# Designing a minibinder for a PTS EIIA type-2 domain-containing protein

The target is a PTS EIIA type-2 domain-containing protein from Bacillaceae.

Target sequence: MDHLLFDASFVYLNQSIHTKKELLTALGTLMEASRCATSGYTQALLEREKDHPTGIPFQPTGVAIPHSNEAFIVKSKISLVTLRRPIYYEQMGTTNVFIPVSIIFLLGIKNDHAARKTVLTLLEKIQDHHFLSTIRSFSSPYEASRYLNKHVQNL

Starting binder: MSRSKEELMEELEELYRRFRREYRRRRRRGGGDDEDDEEFFETKAREFMSLYDRIMRYLGDDEEFARRARRIIGGIFALLILYQLERQ

In silico complex, binder last:
């Protein structure tokens, strides 16, 4: 029986967050305060995104997939944030190319078999504009997390 | 069926095979913060995003091509991310 990676307490919908640094700091401190990650995780997230940007120019909106060293992770969680207005992220595989992002999946996970399967499914799904539109339509973190556990984790 | 779509698909599949091979080779070495490995994956991410931009022109009007491409694209993204999860 697989661990539930999508938890309503890690889902934040229609947020008014204005910078990448503010966003990653909020998400990292949530993982630390909930004891899902050890201290230092927030700083590691910030450094990793700076060094290896995760913005991807999907439609209808760019998506970011921040992550860090799995050694920080105590209990795997994937956080979802949707933004009322997009923020700019540096595009993966580029230098100084910035894209508007309004959906963020923080991969606070250990790299085990279940995580690899989930990551693969998520990365296939986020390429589908219908999937992203559905994610943007949720107003309940509970419904969003249930949807993600069902369609991404197959639970 | 367009030759340029077939050529892009073949290029994408070859890139995926190369990523898988190098990811496995890297895991056999125990993974880590080797600067050569970091430069390798950064170079591969750049190659992938360039190819990705070329492929996106075809996704909207060919559902079969799009479905095949998304699966492979998702696989390449996954390898890039899984490498970073293991990296110190």
């Amino acid at each position: 029986m697989d661990h539930l990676l999508f938890d309503a307490s890690f889902v934040y919908l229609n947020q008014s967050i204005h910078t990448k640094k503010e966003l990653l700091t909020a998400l990292g401190t949530l993982m630390e305060a909930s004891r899902c990650a050890t201290s230092g995780y927030t700083q590691a997230l910030l450094e990793r995104e700076k060094d290896h940007p995760t913005g991807i120019p999907f439609q209808p909106t760019g998506v970011a997939i921040p992550h860090s060293n799995e050694a920080f992770i105590v209990k795997s969680k994937i956080s979802l944030v949707t933004l009322r207005r997009p923020i700019y992220y540096e595009q993966m595989g580029t230098t100084n190319v910035f894209i508007p992002v309004s959906i963020i999946f923080l991969l606070g996970i250990k790299n085990d078999h279940a995580a690899r399967k989930t990551v693969l499914t998520l990365l296939e799904k986020i390429q589908d504009h219908h999937f992203l539109s559905t994610i943007r339509s949720f107003s309940s973190p509970y419904e969003a997390s249930r949807y993600l556990n069902k369609h991404v984790q197959n639970l | 069926m367009s030759r340029s779509k077939e050529e892009l698909m073949e290029e994408l599949e070859e890139l995926y095979r190369r990523f898988r091979r190098e990811y496995r080779r890297r895991r056999r070495r125990g993974g880590g913060d080797d600067e050569d490995d970091e430069e390798f994956f950064e170079t591969k991410a750049r190659e992938f995003m360039s190819l990705y931009d070329r492929i996106m022109r075809y996704l909207g009007d060919d559902e079969e091509f799009a479905r095949r491409a998304r699966r492979i694209i998702g696989g390449i993204f996954a390898l890039l991310i899984l490498y970073q999860l293991e990296r110190q």

Every structure and outcome here is computed, and none is measured.

## Variant 1

Q: With the starting binder as the baseline, what does I81V/L82E do in helix 3?

A: Predicted binding is improved, and this becomes the baseline. The smaller V81 still rests against the target's H67 and L107, though it leaves I65 and L123. E82 keeps leucine's contacts with target N111 and R116, and its negative charge may suit that arginine better. Neither swap is tested alone.

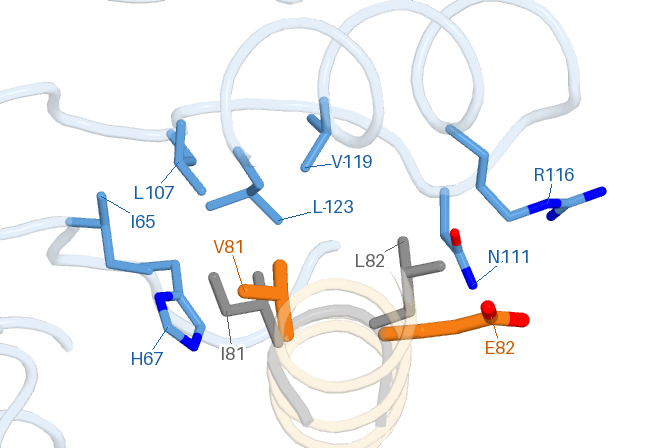
I81V/L82E near target H67, L107, N111 and R116, with old side chains gray, new ones orange and target residues blue. Here and below, any dashes link polar atoms that lie close in one sampled model; the description keeps to bonds found in a majority of the models.

## Variant 2

Q: How does E38Y/R70Y/G74H fare across binder helices 2 and 3?

A: The model finds it much less likely to bind and cannot place it reliably. In the baseline, E38 hydrogen-bonds to target H52, R70 lies against target Q127, and G74 grazes target L120, L123, E124 and Q127. The new rings may crowd these sites, but no single swap can be blamed.

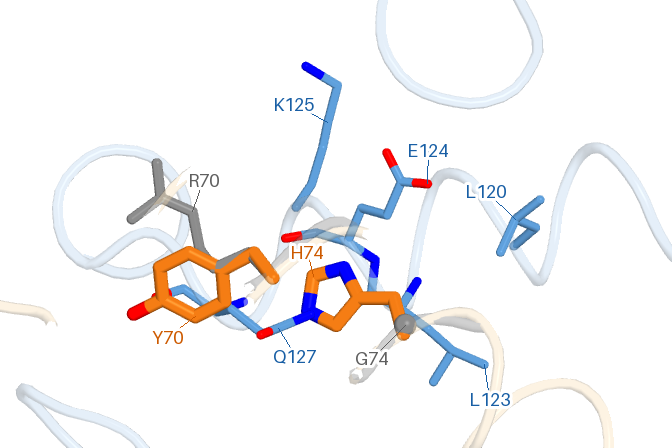
G74H/R70Y overlaid on the baseline pose, near target L123, E124 and Q127.

## Variant 3

Q: What happens with E42Y in binder helix 2?

A: It is predicted to impair binding. Tyrosine touches target H52 just as glutamate does, while binder R87 loses its hydrogen bond to that histidine. A bulky ring may fit awkwardly here.

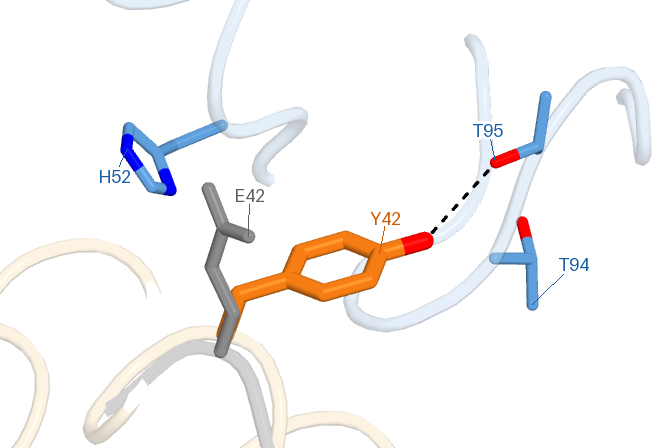
E42Y beside target H52, T94 and T95.

## Variant 4

Q: What about E42L/R87K, which alters helix 2 and the binder's tail?

A: Predicted binding is essentially unchanged, so the baseline stays. L42 maintains contact with target H52, and K87 preserves the backbone hydrogen bonds to target R48 and N69. Binder Q84 takes over from R87 in hydrogen-bonding to H52, which may compensate.

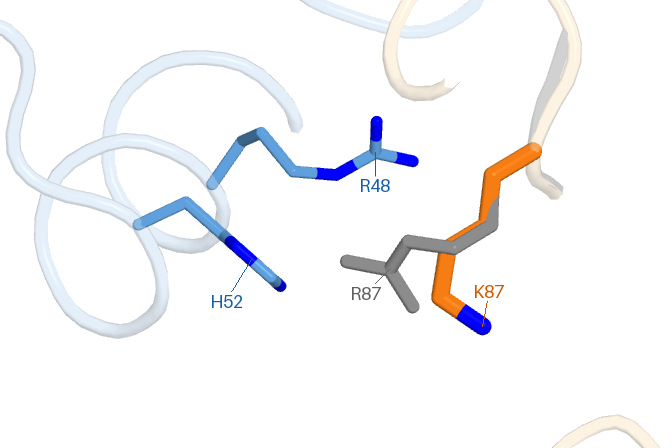
R87K beside target R48 and H52.

## Variant 5

Q: How does reversing a charge in the tail with R87E affect the binder?

A: Predicted binding is sharply reduced, even though arginine sits close to the like-charged target R48. E87 retains the backbone bonds to target R48 and N69, but no longer packs against R48 or hydrogen-bonds to H52. These losses do not clearly explain so large a drop.

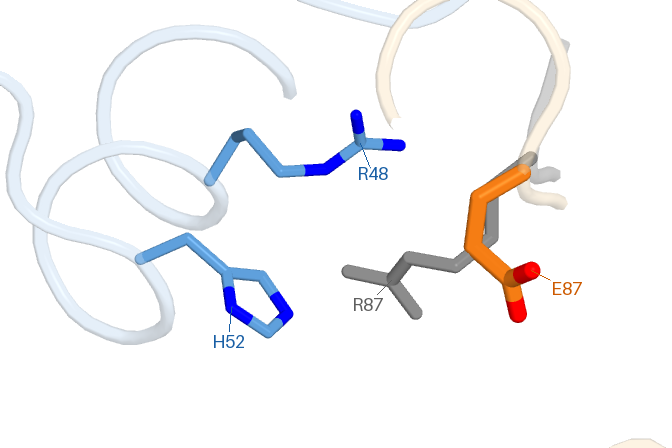
R87E beside target R48 and H52.

## Variant 6

Q: What does A78L do in binder helix 3?

A: This is expected to be a stronger binder, and it becomes the baseline. Alanine only brushes target L120 and L123, whereas leucine nestles against both and V119, probably filling spare room on a hydrophobic surface. Binder E82 also gains a salt bridge to target R116.

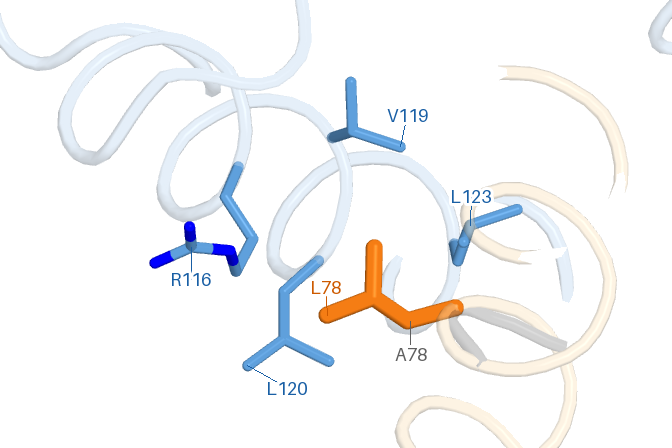
A78L among target R116, V119, L120 and L123.

## Variant 7

Q: How does E82K/R87N, in helix 3 and the tail, compare?

A: It is predicted to impair binding severely. K82 replaces the salt bridge to target R116 with neighboring positive charges and loses contact with target N111. N87 keeps the backbone bond to target R48 but not to N69. Repulsion is a plausible cause, though either swap could contribute.

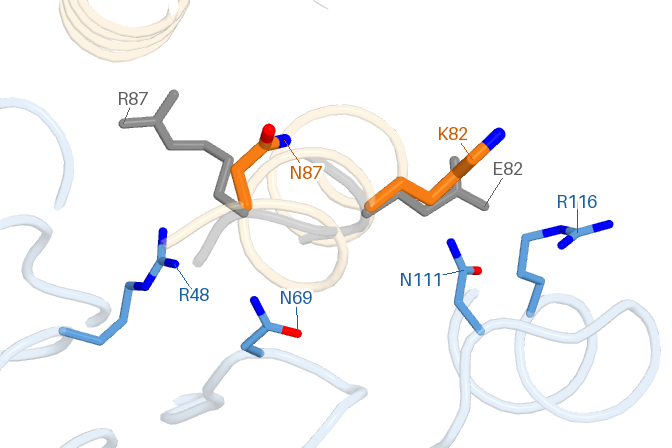
E82K/R87N with target R48, N69, N111 and R116.

## Variant 8

Q: What follows from E42S/V81Q in helices 2 and 3?

A: The model expects a much weaker binder. Position 42 has little contact with target H52 before or after. Q81 meets target H67 and L107 as valine does, but neighboring binder E82 loses its packing against target N111 and R116. A longer, polar side chain may suit this partly hydrophobic site poorly, though S42 cannot be excluded.

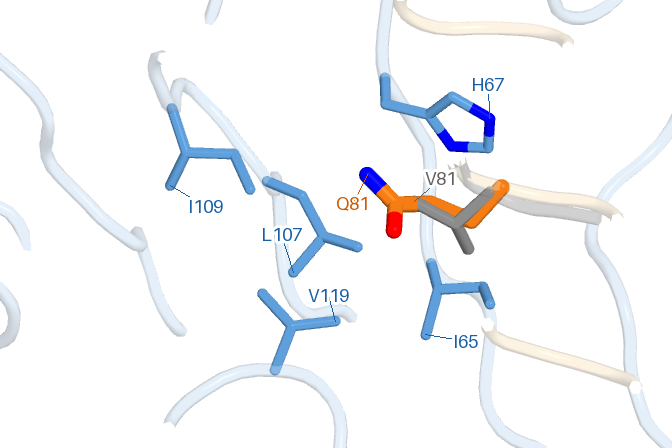
V81Q among target I65, H67, L107, I109 and V119.

## Variant 9

Q: What is the effect of A45L/R46E/Q88L, in helix 2 and at the binder's tip?

A: By the model, binding becomes far less likely, with no dependable bound structure. The baseline's A45 and R46 only skim target G93, and Q88 makes a backbone hydrogen bond to target R48. These contacts do not reveal which swap matters.

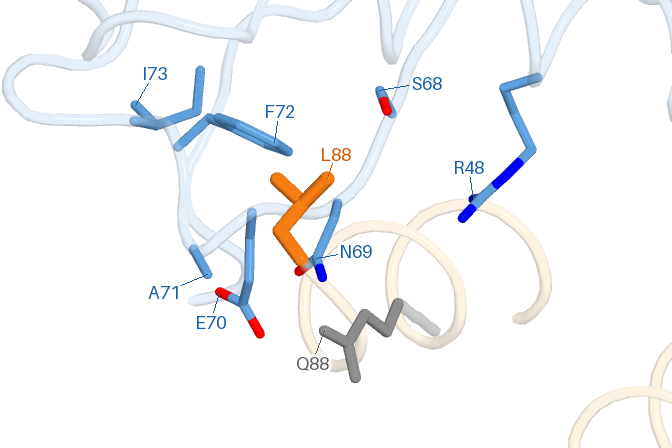
Q88L overlaid on the baseline pose, near target R48, N69 and E70.

## Variant 10

Q: How does F41I/M49R/G74P fare in helices 2 and 3?

A: Predicted binding falls steeply, and the binder's placement is uncertain. In the baseline, F41 leans on target H52 and M49 on target M92. Arginine may be unwelcome beside that methionine, and proline at 74 could distort helix 3, but their effects cannot be separated.

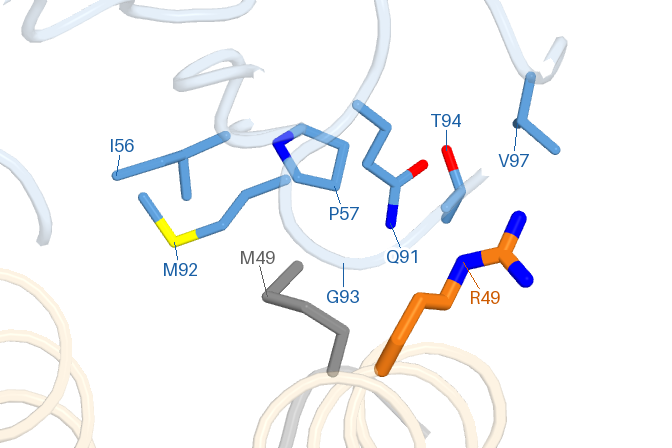
M49R near target Q91, M92 and G93.

## Variant 11

Q: What does A45G/R46Y do in binder helix 2?

A: Predicted binding is greatly reduced. Position 45 remains marginally in touch with target G93, and Y46 adds packing against target G93 and T94. However, binder E38 loses its hydrogen bond to target H52. Glycine may loosen the helix, or tyrosine may displace it.

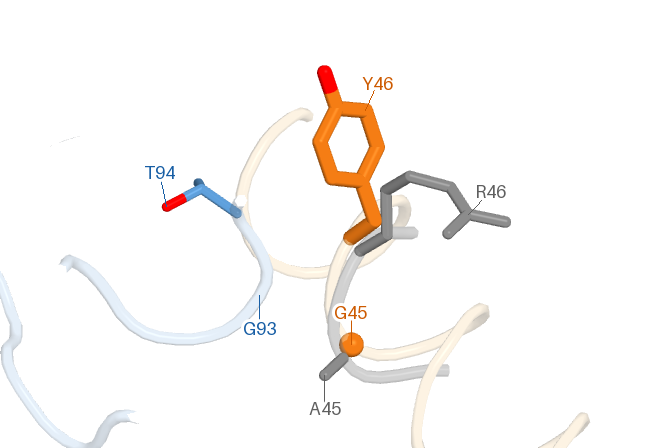
A45G/R46Y beside target G93 and T94.

## Variant 12

Q: What happens when E38Q removes a charge from binder helix 2?

A: A weaker binder is expected. Glutamate hydrogen-bonds to target H52, while the similarly sized glutamine hardly reaches it. This suggests that the charged carboxylate is the better partner for the histidine.

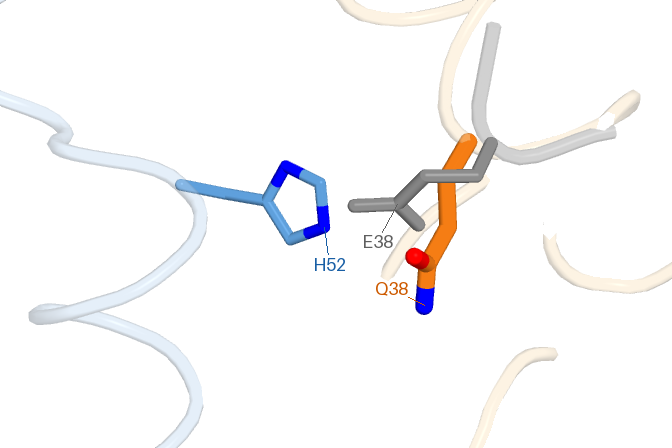
E38Q beside target H52.

## Variant 13

Q: How does Q84R/R87T, in helix 3 and the tail, compare?

A: Predicted binding stays about level, and the baseline is kept. R84 gives up the side-chain hydrogen bond to target R48 and brings a like charge near it, but hydrogen-bonds to target H52 and touches H67. T87 keeps the backbone bonds to target R48 and N69. Gains and losses may cancel.

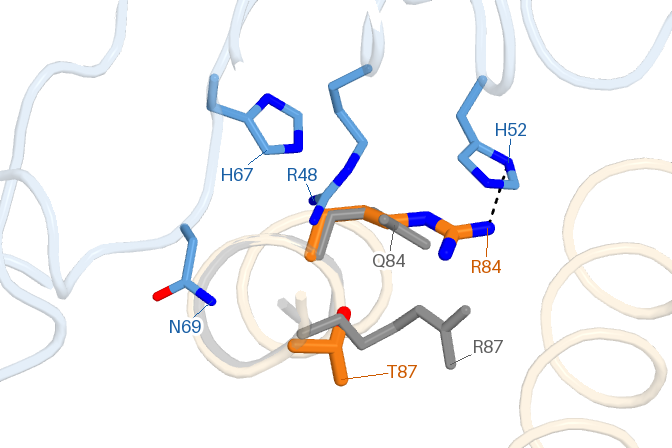
Q84R/R87T with target R48, H52, H67 and N69.

## Variant 14

Q: What does Q84L do near the end of binder helix 3?

A: The model rates it less likely to bind. Leucine keeps the backbone bond to target R48 and packs against R48, H52 and H67, but cannot replace glutamine's side-chain hydrogen bond to R48. Since arginine is tolerated in variant 13, this site seems to prefer a side chain capable of hydrogen bonding.

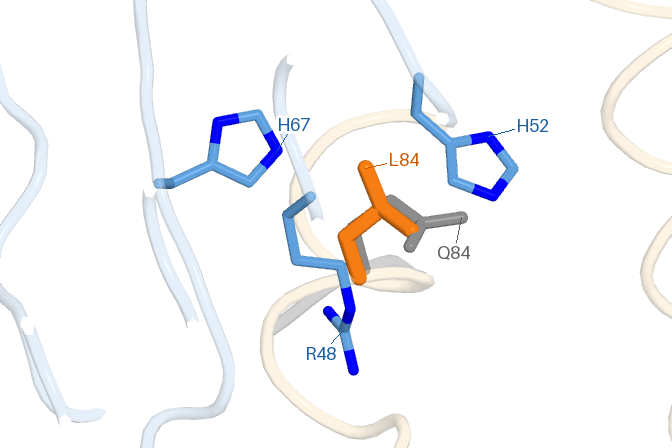
Q84L among target R48, H52 and H67.

## Variant 15

Q: What is the result of Y52W/G74A/Y83W in helices 2 and 3?

A: These swaps are predicted to improve binding and form the new baseline. Binder W52 extends tyrosine's contact with target F58 to I56 and P57. A74 settles against target L123 and E124, which glycine only grazes, and may also steady the helix. Position 83 has no consistent target contact either way. Fuller packing probably helps, but the credit belongs to the set.

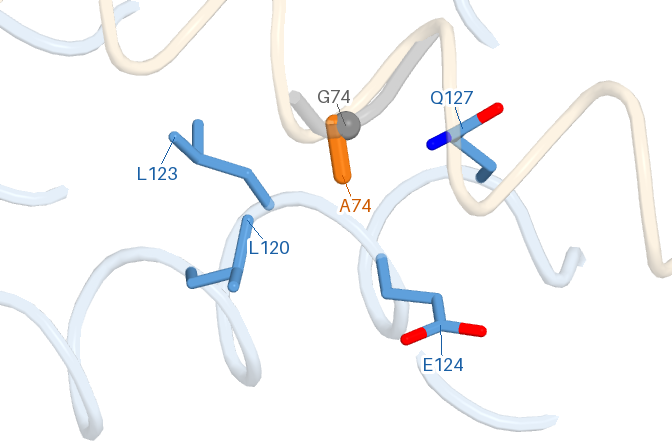
G74A among target L120, L123, E124 and Q127.

## Variant 16

Q: What does R70K/L78V/E86A do along binder helix 3?

A: Predicted binding is effectively the same, so the baseline stands. Binder K70 keeps the backbone bond to target Q127 but no longer packs against it. V78 still contacts target V119 and L120. A86 removes a like-charge encounter with target E70 along with a hydrogen bond to target N111, changes that may offset each other.

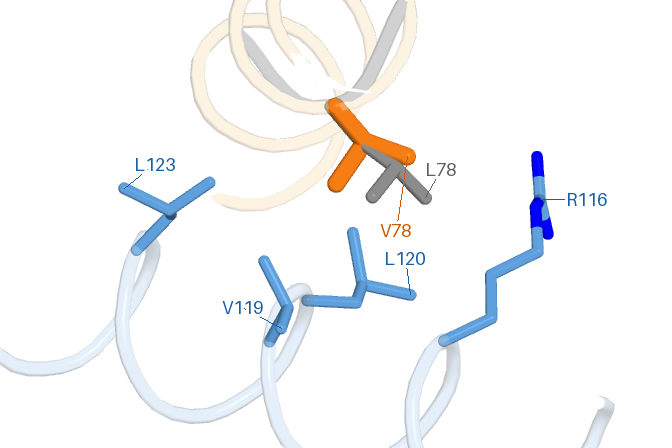
L78V among target R116, V119, L120 and L123.

## What the predictions favor

The best design is variant 15, carrying Y52W/G74A/A78L/I81V/L82E/Y83W. It is expected to be a much stronger binder than the start, and its interface is modelled with confidence.

Final binder: MSRSKEELMEELEELYRRFRREYRRRRRRGGGDDEDDEEFFETKAREFMSLWDRIMRYLGDDEEFARRARRIIAGIFLLLVEWQLERQ

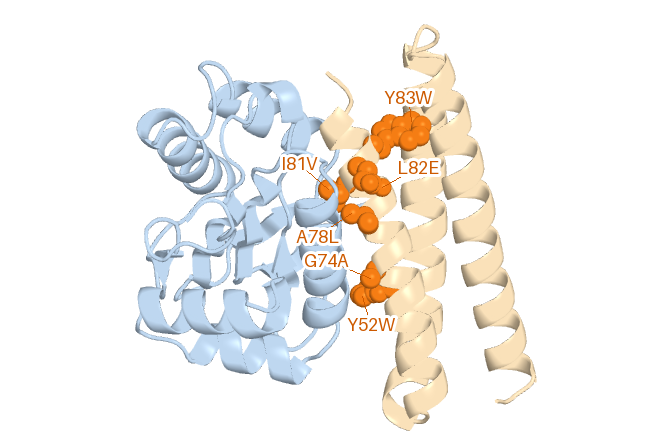
The final complex, with the target pale blue, the binder pale orange and side chains that differ from the start as orange spheres.

The predictions favor a hydrophobic center carried mainly by binder helix 3. F77, never varied, contacts target I56, F58, M92 and L123. Around it, the best design has a small alanine at 74, a branched hydrophobic residue at 78 for target V119 and L120, and a compact valine at 81 for target H67 and L107. From helix 2, M49 meets target M92, and the large aromatic W52 covers target I56, P57 and F58.

At the edges, the model favors glutamate at binder 38 for target H52, glutamate at 82 for target R116, and a hydrogen-bonding side chain at 84. The tail holds target R48 through its backbone, and lysine or threonine at 87 is tolerated alongside other swaps.

The predictions argue most directly against E38Q, E42Y, Q84L and especially R87E. A positive charge at binder 82, a polar residue at 81, and histidine or proline at 74 also look risky, although that evidence comes only from combined swaps.